The binder covered a mixed surface on a DUF4440 domain-containing protein from Nocardia: a leucine-rich patch formed by helices, a more polar stretch of strands, and a loop offering backbone groups for hydrogen bonds. All structures and effects on binding described here were computed, not measured in a laboratory.

Target sequence: MPSDAHTAVHDLHTDLATWLGTAAPDAVFDRFAAAQHPLFTMVTISGETLARDALLTGLRGAGNTRPGLRITISDITDLVRDTGTAVLRFLETHHYEGVSTQRWVTAVLVADAEHRWLWRSVHETPAATR

Starting minibinder, 72 residues: MTYDEFRAMSASEMAAELRRMTPGEQDALFAQGGGYSSSQVRKFVEALDRAETEDELEAIEIVFYAYMEPPR

Most contacts came from the binder's fifth helix. Its Glu56, Ala59 and Val63 lay along target residues Ala54 to Leu59, its Ile62 and Ala66 faced the strands, and its Tyr67 reached target Leu16, Leu20 and Leu59. Binder Met68 met the loop around target Thr65, as did Gln40 and Lys43 from the fourth helix.

Applied to this binder in trial 1, Glu56Lys and Tyr65Asp were predicted to be highly detrimental to binding. Lys56 rested on target Thr57 as the glutamate had, while Asp65 turned a glancing contact with target Ser46 into a hydrogen bond. These contacts did not explain the loss, and the charge reversal could not be separated from the removal of the ring.

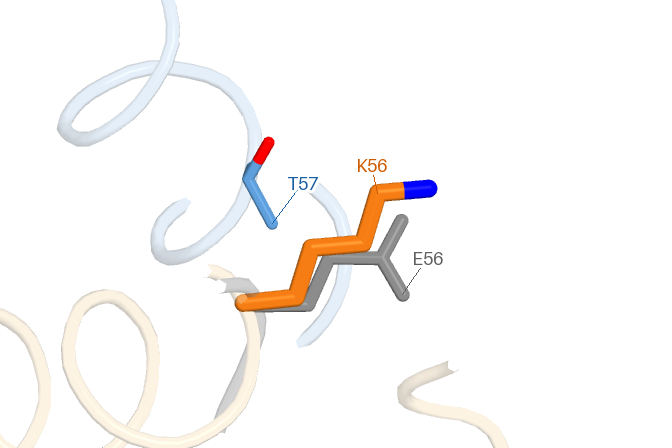
Glu56Lys beside target Thr57, with the old side chain gray, the new one orange and the target blue. These views use one predicted model apiece and draw its polar contacts as dashes; only those that persist from model to model count as bonds in the text.

With Ala66Gln in place in trial 2, the target was predicted to be engaged better than by the parent, the best design so far. Alanine had touched target Thr44 and made a backbone hydrogen bond to target Arg103. Glutamine kept the Thr44 contact and hydrogen-bonded to the target's Ile45 backbone and Glu124, suggesting that a neutral amide suited this polar site. This design became the parent.

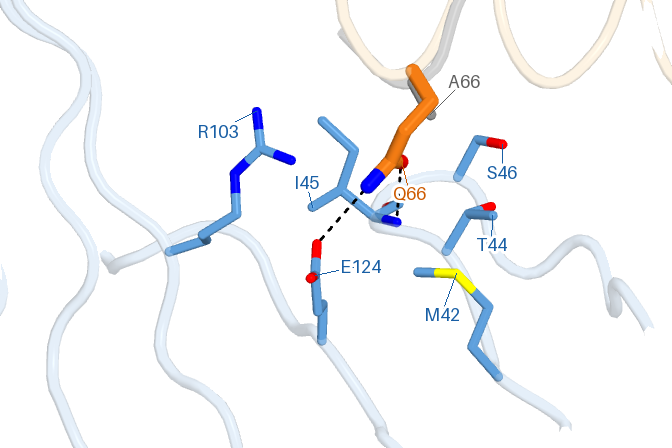
Ala66Gln among target Thr44, Ile45, Arg103 and Glu124.

In trial 3, the computed outcome of Gln66Asp and Tyr67His was a greatly destabilized complex. The binder could not be placed reliably, so its new contacts were unknown. Aspartate may have been too short and too acidic to replace glutamine near target Glu124, and histidine offered the target's leucines a smaller, more polar ring. Either could have been responsible.

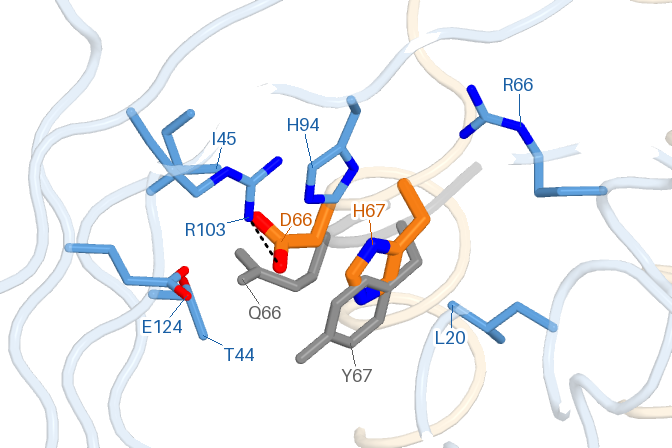
Gln66Asp and Tyr67His with target Leu20, Thr44, Arg66 and Glu124.

Compared with the parent, Gln66Glu and Tyr67Glu in trial 4 were predicted to bind far worse. Glu66 hydrogen-bonded to target Thr44 and Ser46 instead of Ile45 and Glu124. Glu67 kept the backbone bond to target Arg66 but gave up the leucines, and binder Val63 lost target Leu55. Stripping hydrophobic contact from this patch was a plausible cause, although neither swap was isolated.

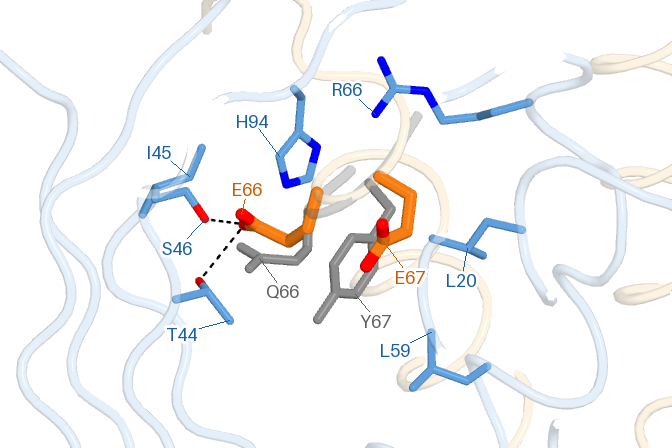
Gln66Glu and Tyr67Glu with target Leu20, Thr44, Ser46, Leu59 and Arg66.

Applied alone in trial 5, Ala59Tyr was predicted to harm binding severely. In the parent, alanine lay against target Ala54, and tyrosine reached both that residue and target Thr57. The added contact brought no benefit, perhaps because the two helices sat too close to accommodate a ring comfortably.

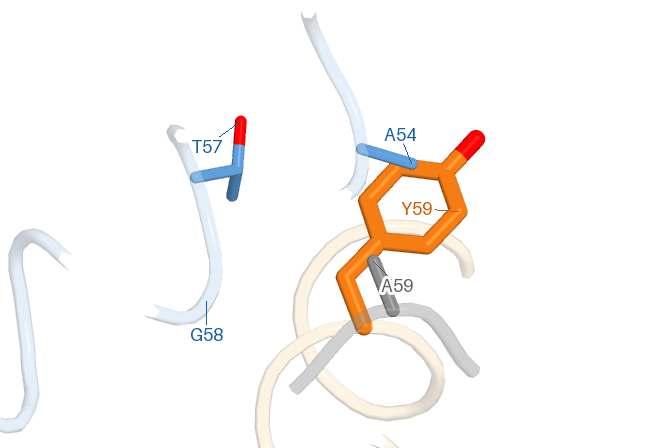
Ala59Tyr opposite target Ala54, Thr57 and Gly58.

With Ala59Val and Ile62Gln in trial 6, modelled engagement was far worse than the parent's. No dependable arrangement of the complex emerged. Valine added a branch where alanine had met target Ala54, while glutamine put a polar group where isoleucine had covered target Glu48 and Leu50. Crowding, lost hydrophobic contact or both may have contributed.

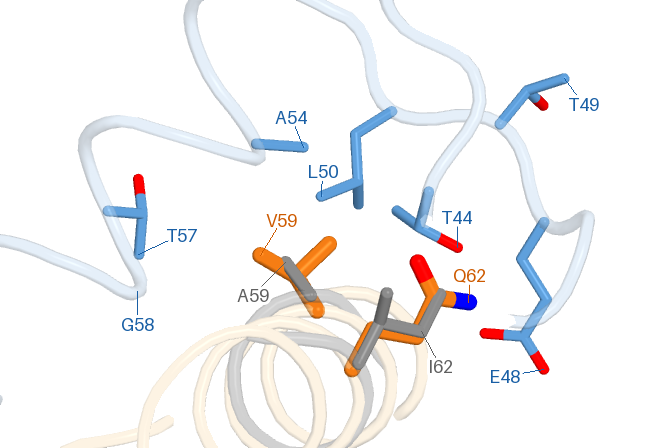
Ala59Val and Ile62Gln with target Glu48, Leu50, Ala54 and Thr57.

The predicted result of Ile62Val and Pro71Thr in trial 7 was a much less stable complex. Val62 still met target Glu48 and Leu50. Thr71, in the binder's tail, kept proline's contact with target Thr101 and added target Pro126. No partner was lost, so the cause was unclear, though a smaller side chain at 62 or a looser tail could have mattered.

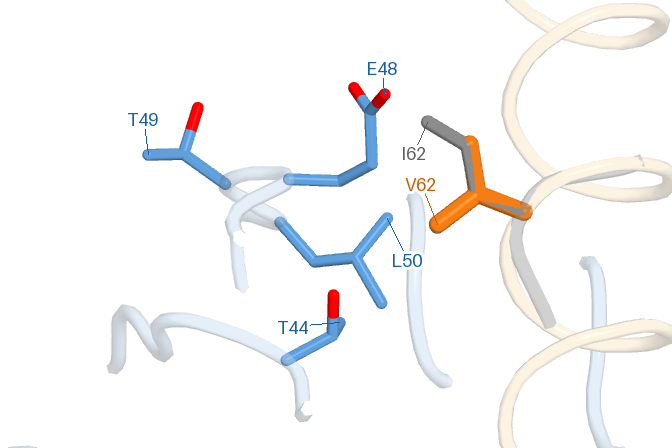
Ile62Val against target Thr44, Glu48, Thr49 and Leu50.

Against the parent, Glu56Leu and Val63Phe in trial 8 came out far worse in predicted binding. The variant's position on the target was uncertain. Glu56 had only grazed target Thr57, whereas Val63 had nestled against target Leu55, Gly58 and Leu59. A glycine lets a neighboring helix approach closely, so phenylalanine may have been too large, but the swap at 56 could not be excluded.

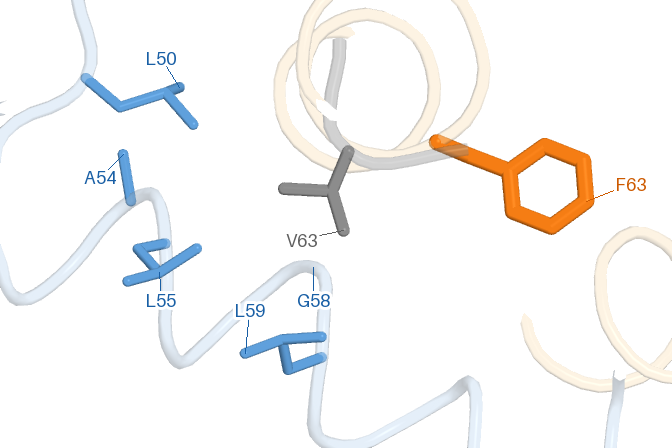
Val63Phe, laid onto the earlier design's pose, near target Leu55, Gly58 and Leu59.

Applied together in trial 9, Glu56Gln and Met68Val were predicted to benefit binding. Gln56 settled against target Thr57, which glutamate had only brushed. Val68 kept methionine's contact with target Thr65 but not with target Arg66, and binder Gln40 stopped leaning on Thr65. Removing a charge or shortening a flexible side chain might have helped. Both swaps joined Gln66 in the new parent.

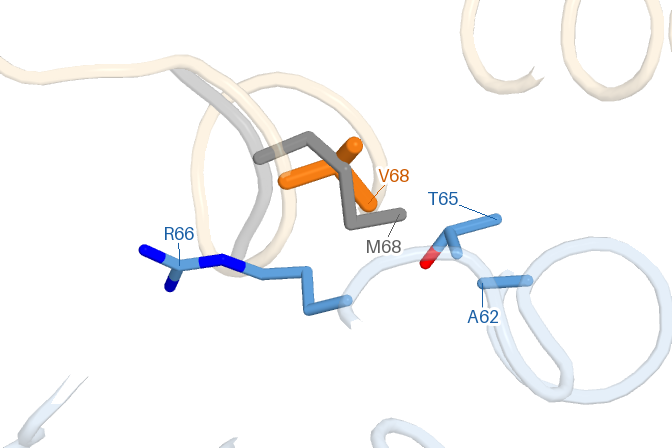
Met68Val beside target Ala62, Thr65 and Arg66.

With Lys43Phe and Ile62Leu in trial 10, the target was predicted to be held far less well than by this parent. Phe43 lay against target Gly61, Ala62 and Thr65 but lacked lysine's hydrogen bond to the backbone of target Gly63. Leu62 retained target Glu48 and Leu50. Elsewhere, binder Tyr67 gained target Leu55 and binder Gln56 lost target Thr57. The missing hydrogen bond was one candidate, but this trial could not divide the blame.

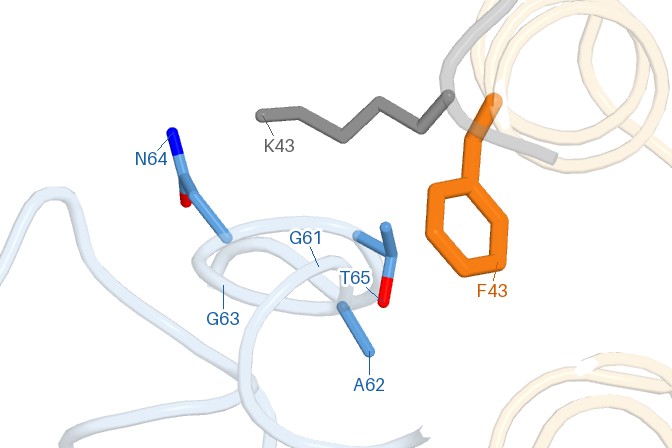
Lys43Phe alongside target Gly61, Ala62, Gly63 and Thr65.

In trial 11, the computed effect of Gln66Arg was to destabilize the complex greatly. Arginine formed salt bridges with target Glu92 and Glu124, but abandoned target Thr44 and Ile45 and pressed against the positively charged target Arg103. Repulsion and bulk probably outweighed the new ion pairs, even with added contacts from binder Gln40 to target Thr65 and binder Tyr67 to target Leu55.

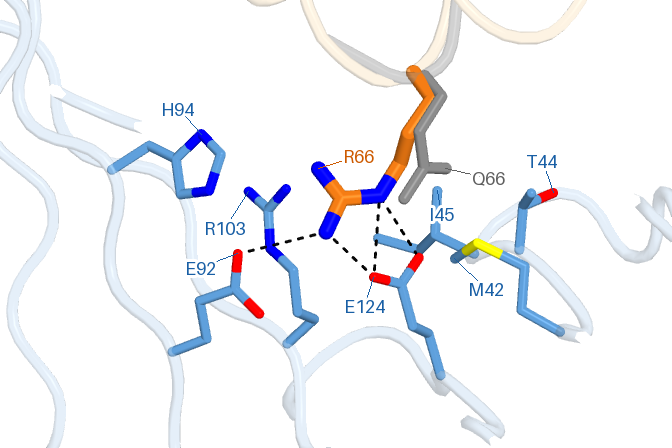
Gln66Arg among target Thr44, Glu92, Arg103 and Glu124.

Introduced in trial 12, Ala59Thr was predicted to be very damaging to binding. Threonine still touched target Ala54, but binder Gln56 lost target Thr57, and target Leu55 met binder Tyr67 instead of Val63. This suggested that even a modest enlargement shifted the helix, in keeping with the tyrosine and valine variants at 59.

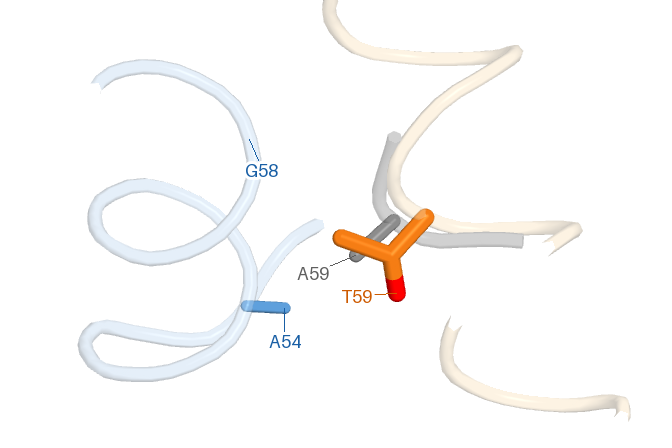
Ala59Thr opposite target Ala54 and Gly58.

With Ile60Val and Tyr67Ile in place in trial 13, computed engagement fell far below the parent's. The binder found no reliable placement. Ile60 had only skimmed target Thr57 and Gly58, while Tyr67 had spanned the leucine patch, making the lost ring the likelier cause. Hydrophobicity without the ring's reach may have been insufficient, though the paired swap left this unproven.

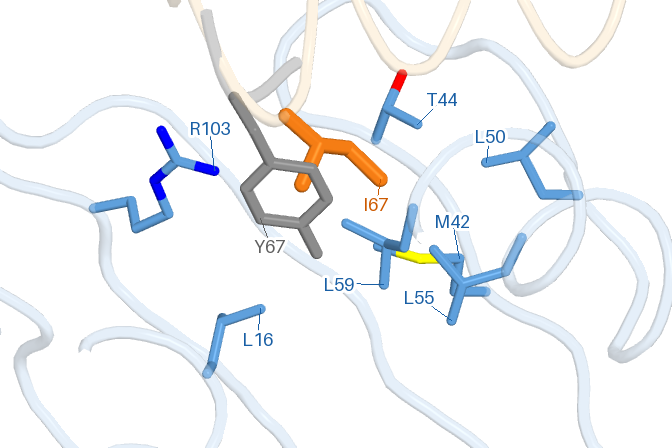
Tyr67Ile with target Leu16, Met42, Leu55 and Leu59.

Gln66Ala, in trial 14, left the predicted stability of the complex about unchanged. Alanine kept target Thr44 and the backbone bond to target Arg103 but lost the hydrogen bonds to target Ile45 and Glu124, while binder Tyr67 lost target Leu59. Glutamine's earlier advantage thus did not reappear alongside Gln56 and Val68, suggesting that its hydrogen bonds were dispensable here. The parent kept Gln66.

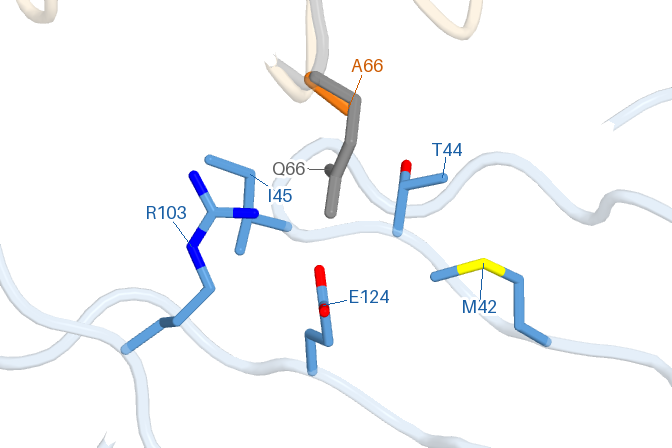
Gln66Ala among target Thr44, Ile45, Arg103 and Glu124.

Set against the parent in trial 15, Ile62Leu was roughly equivalent in predicted binding. Both isomers covered target Glu48 and Leu50, so the site appeared to tolerate different branching at the same size. That pointed toward Lys43Phe as the trouble in trial 10. Ile62 was retained.

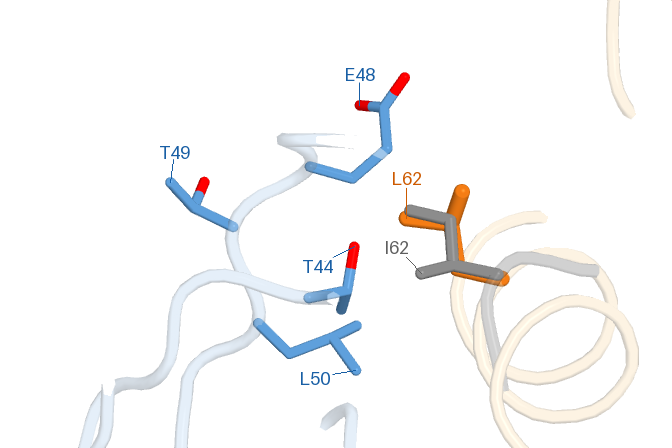
Ile62Leu against target Thr44, Glu48, Thr49 and Leu50.

Applied in trial 16, Gln40Glu was predicted to be strongly detrimental to binding. It exchanged a hydrogen bond to the backbone of target Thr65 for a salt bridge with target Arg66, and the backbone bond to Arg66 passed from binder Tyr67 to Val68. Glutamate cannot donate a hydrogen bond as glutamine can, and the new charge pair apparently did not compensate.

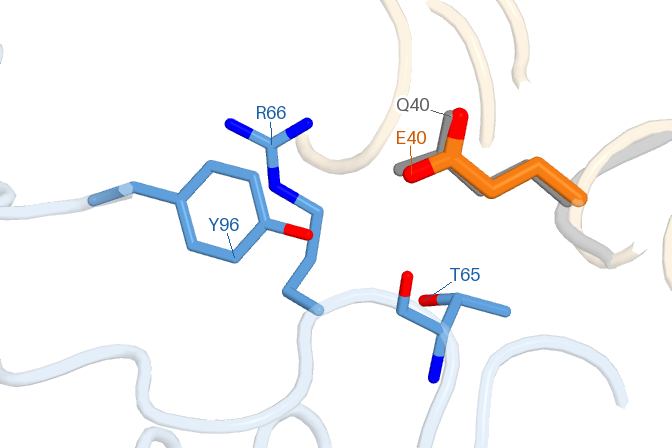
Gln40Glu near target Thr65, Arg66 and Tyr96.

With Lys43Phe alone in trial 17, the target was predicted to be engaged far worse than by the parent. The ring again lay over target Gly61, Ala62 and Thr65, with no bond to the backbone of target Gly63. This swap was therefore enough to produce a loss like that of trial 10, probably because nonpolar contact could not replace lysine's hydrogen bond to the loop.

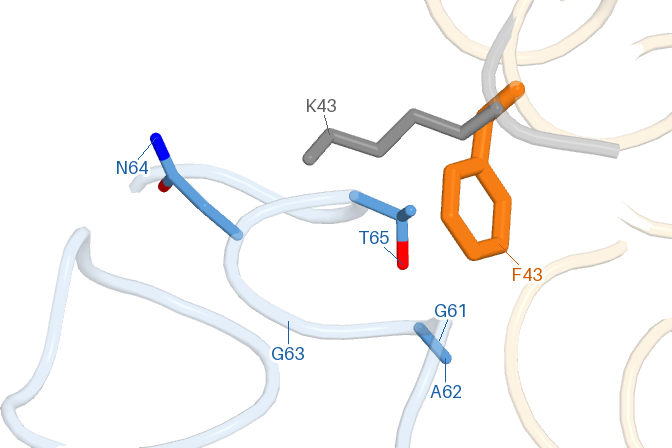
Lys43Phe with target Gly61, Ala62, Gly63, Asn64 and Thr65.

The best design overall came from trial 9. It carried Glu56Gln, Ala66Gln and Met68Val, had a confidently modelled interface, and was predicted to bind far better than the start.

Final sequence: MTYDEFRAMSASEMAAELRRMTPGEQDALFAQGGGYSSSQVRKFVEALDRAETEDQLEAIEIVFYQYVEPPR

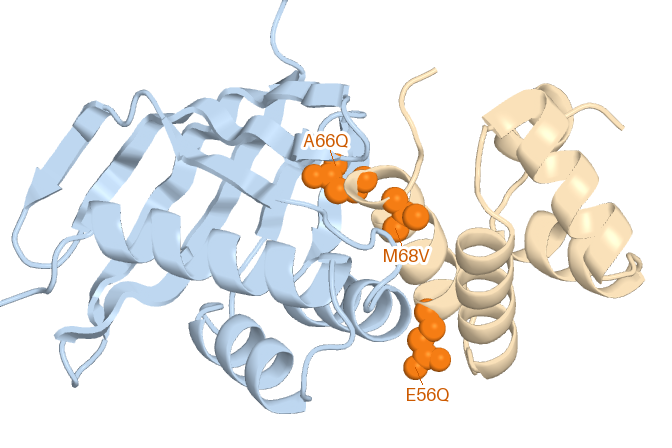
The whole final complex, with the target pale blue, the binder pale orange and side chains that differ from the start as orange spheres.

The predictions favored a closely fitted binder helix, with alanine at 59 against target Ala54 and isoleucine or leucine at 62 over target Glu48 and Leu50. They also favored keeping a compact valine at 63 by target Gly58 and tyrosine at 67 on the leucine patch, although both were changed only in paired swaps. At the target's loop, they preferred side chains able to donate hydrogen bonds to its backbone, namely binder Gln40 and Lys43. Binder position 66 did best uncharged, as glutamine or, in the later parent, alanine, and Gln56 and Val68 were favored as a pair. The predictions argued against enlarging binder position 59, charging 66, removing the tyrosine at 67, or trading the hydrogen bonds at 40 and 43 for a salt bridge or an aromatic ring.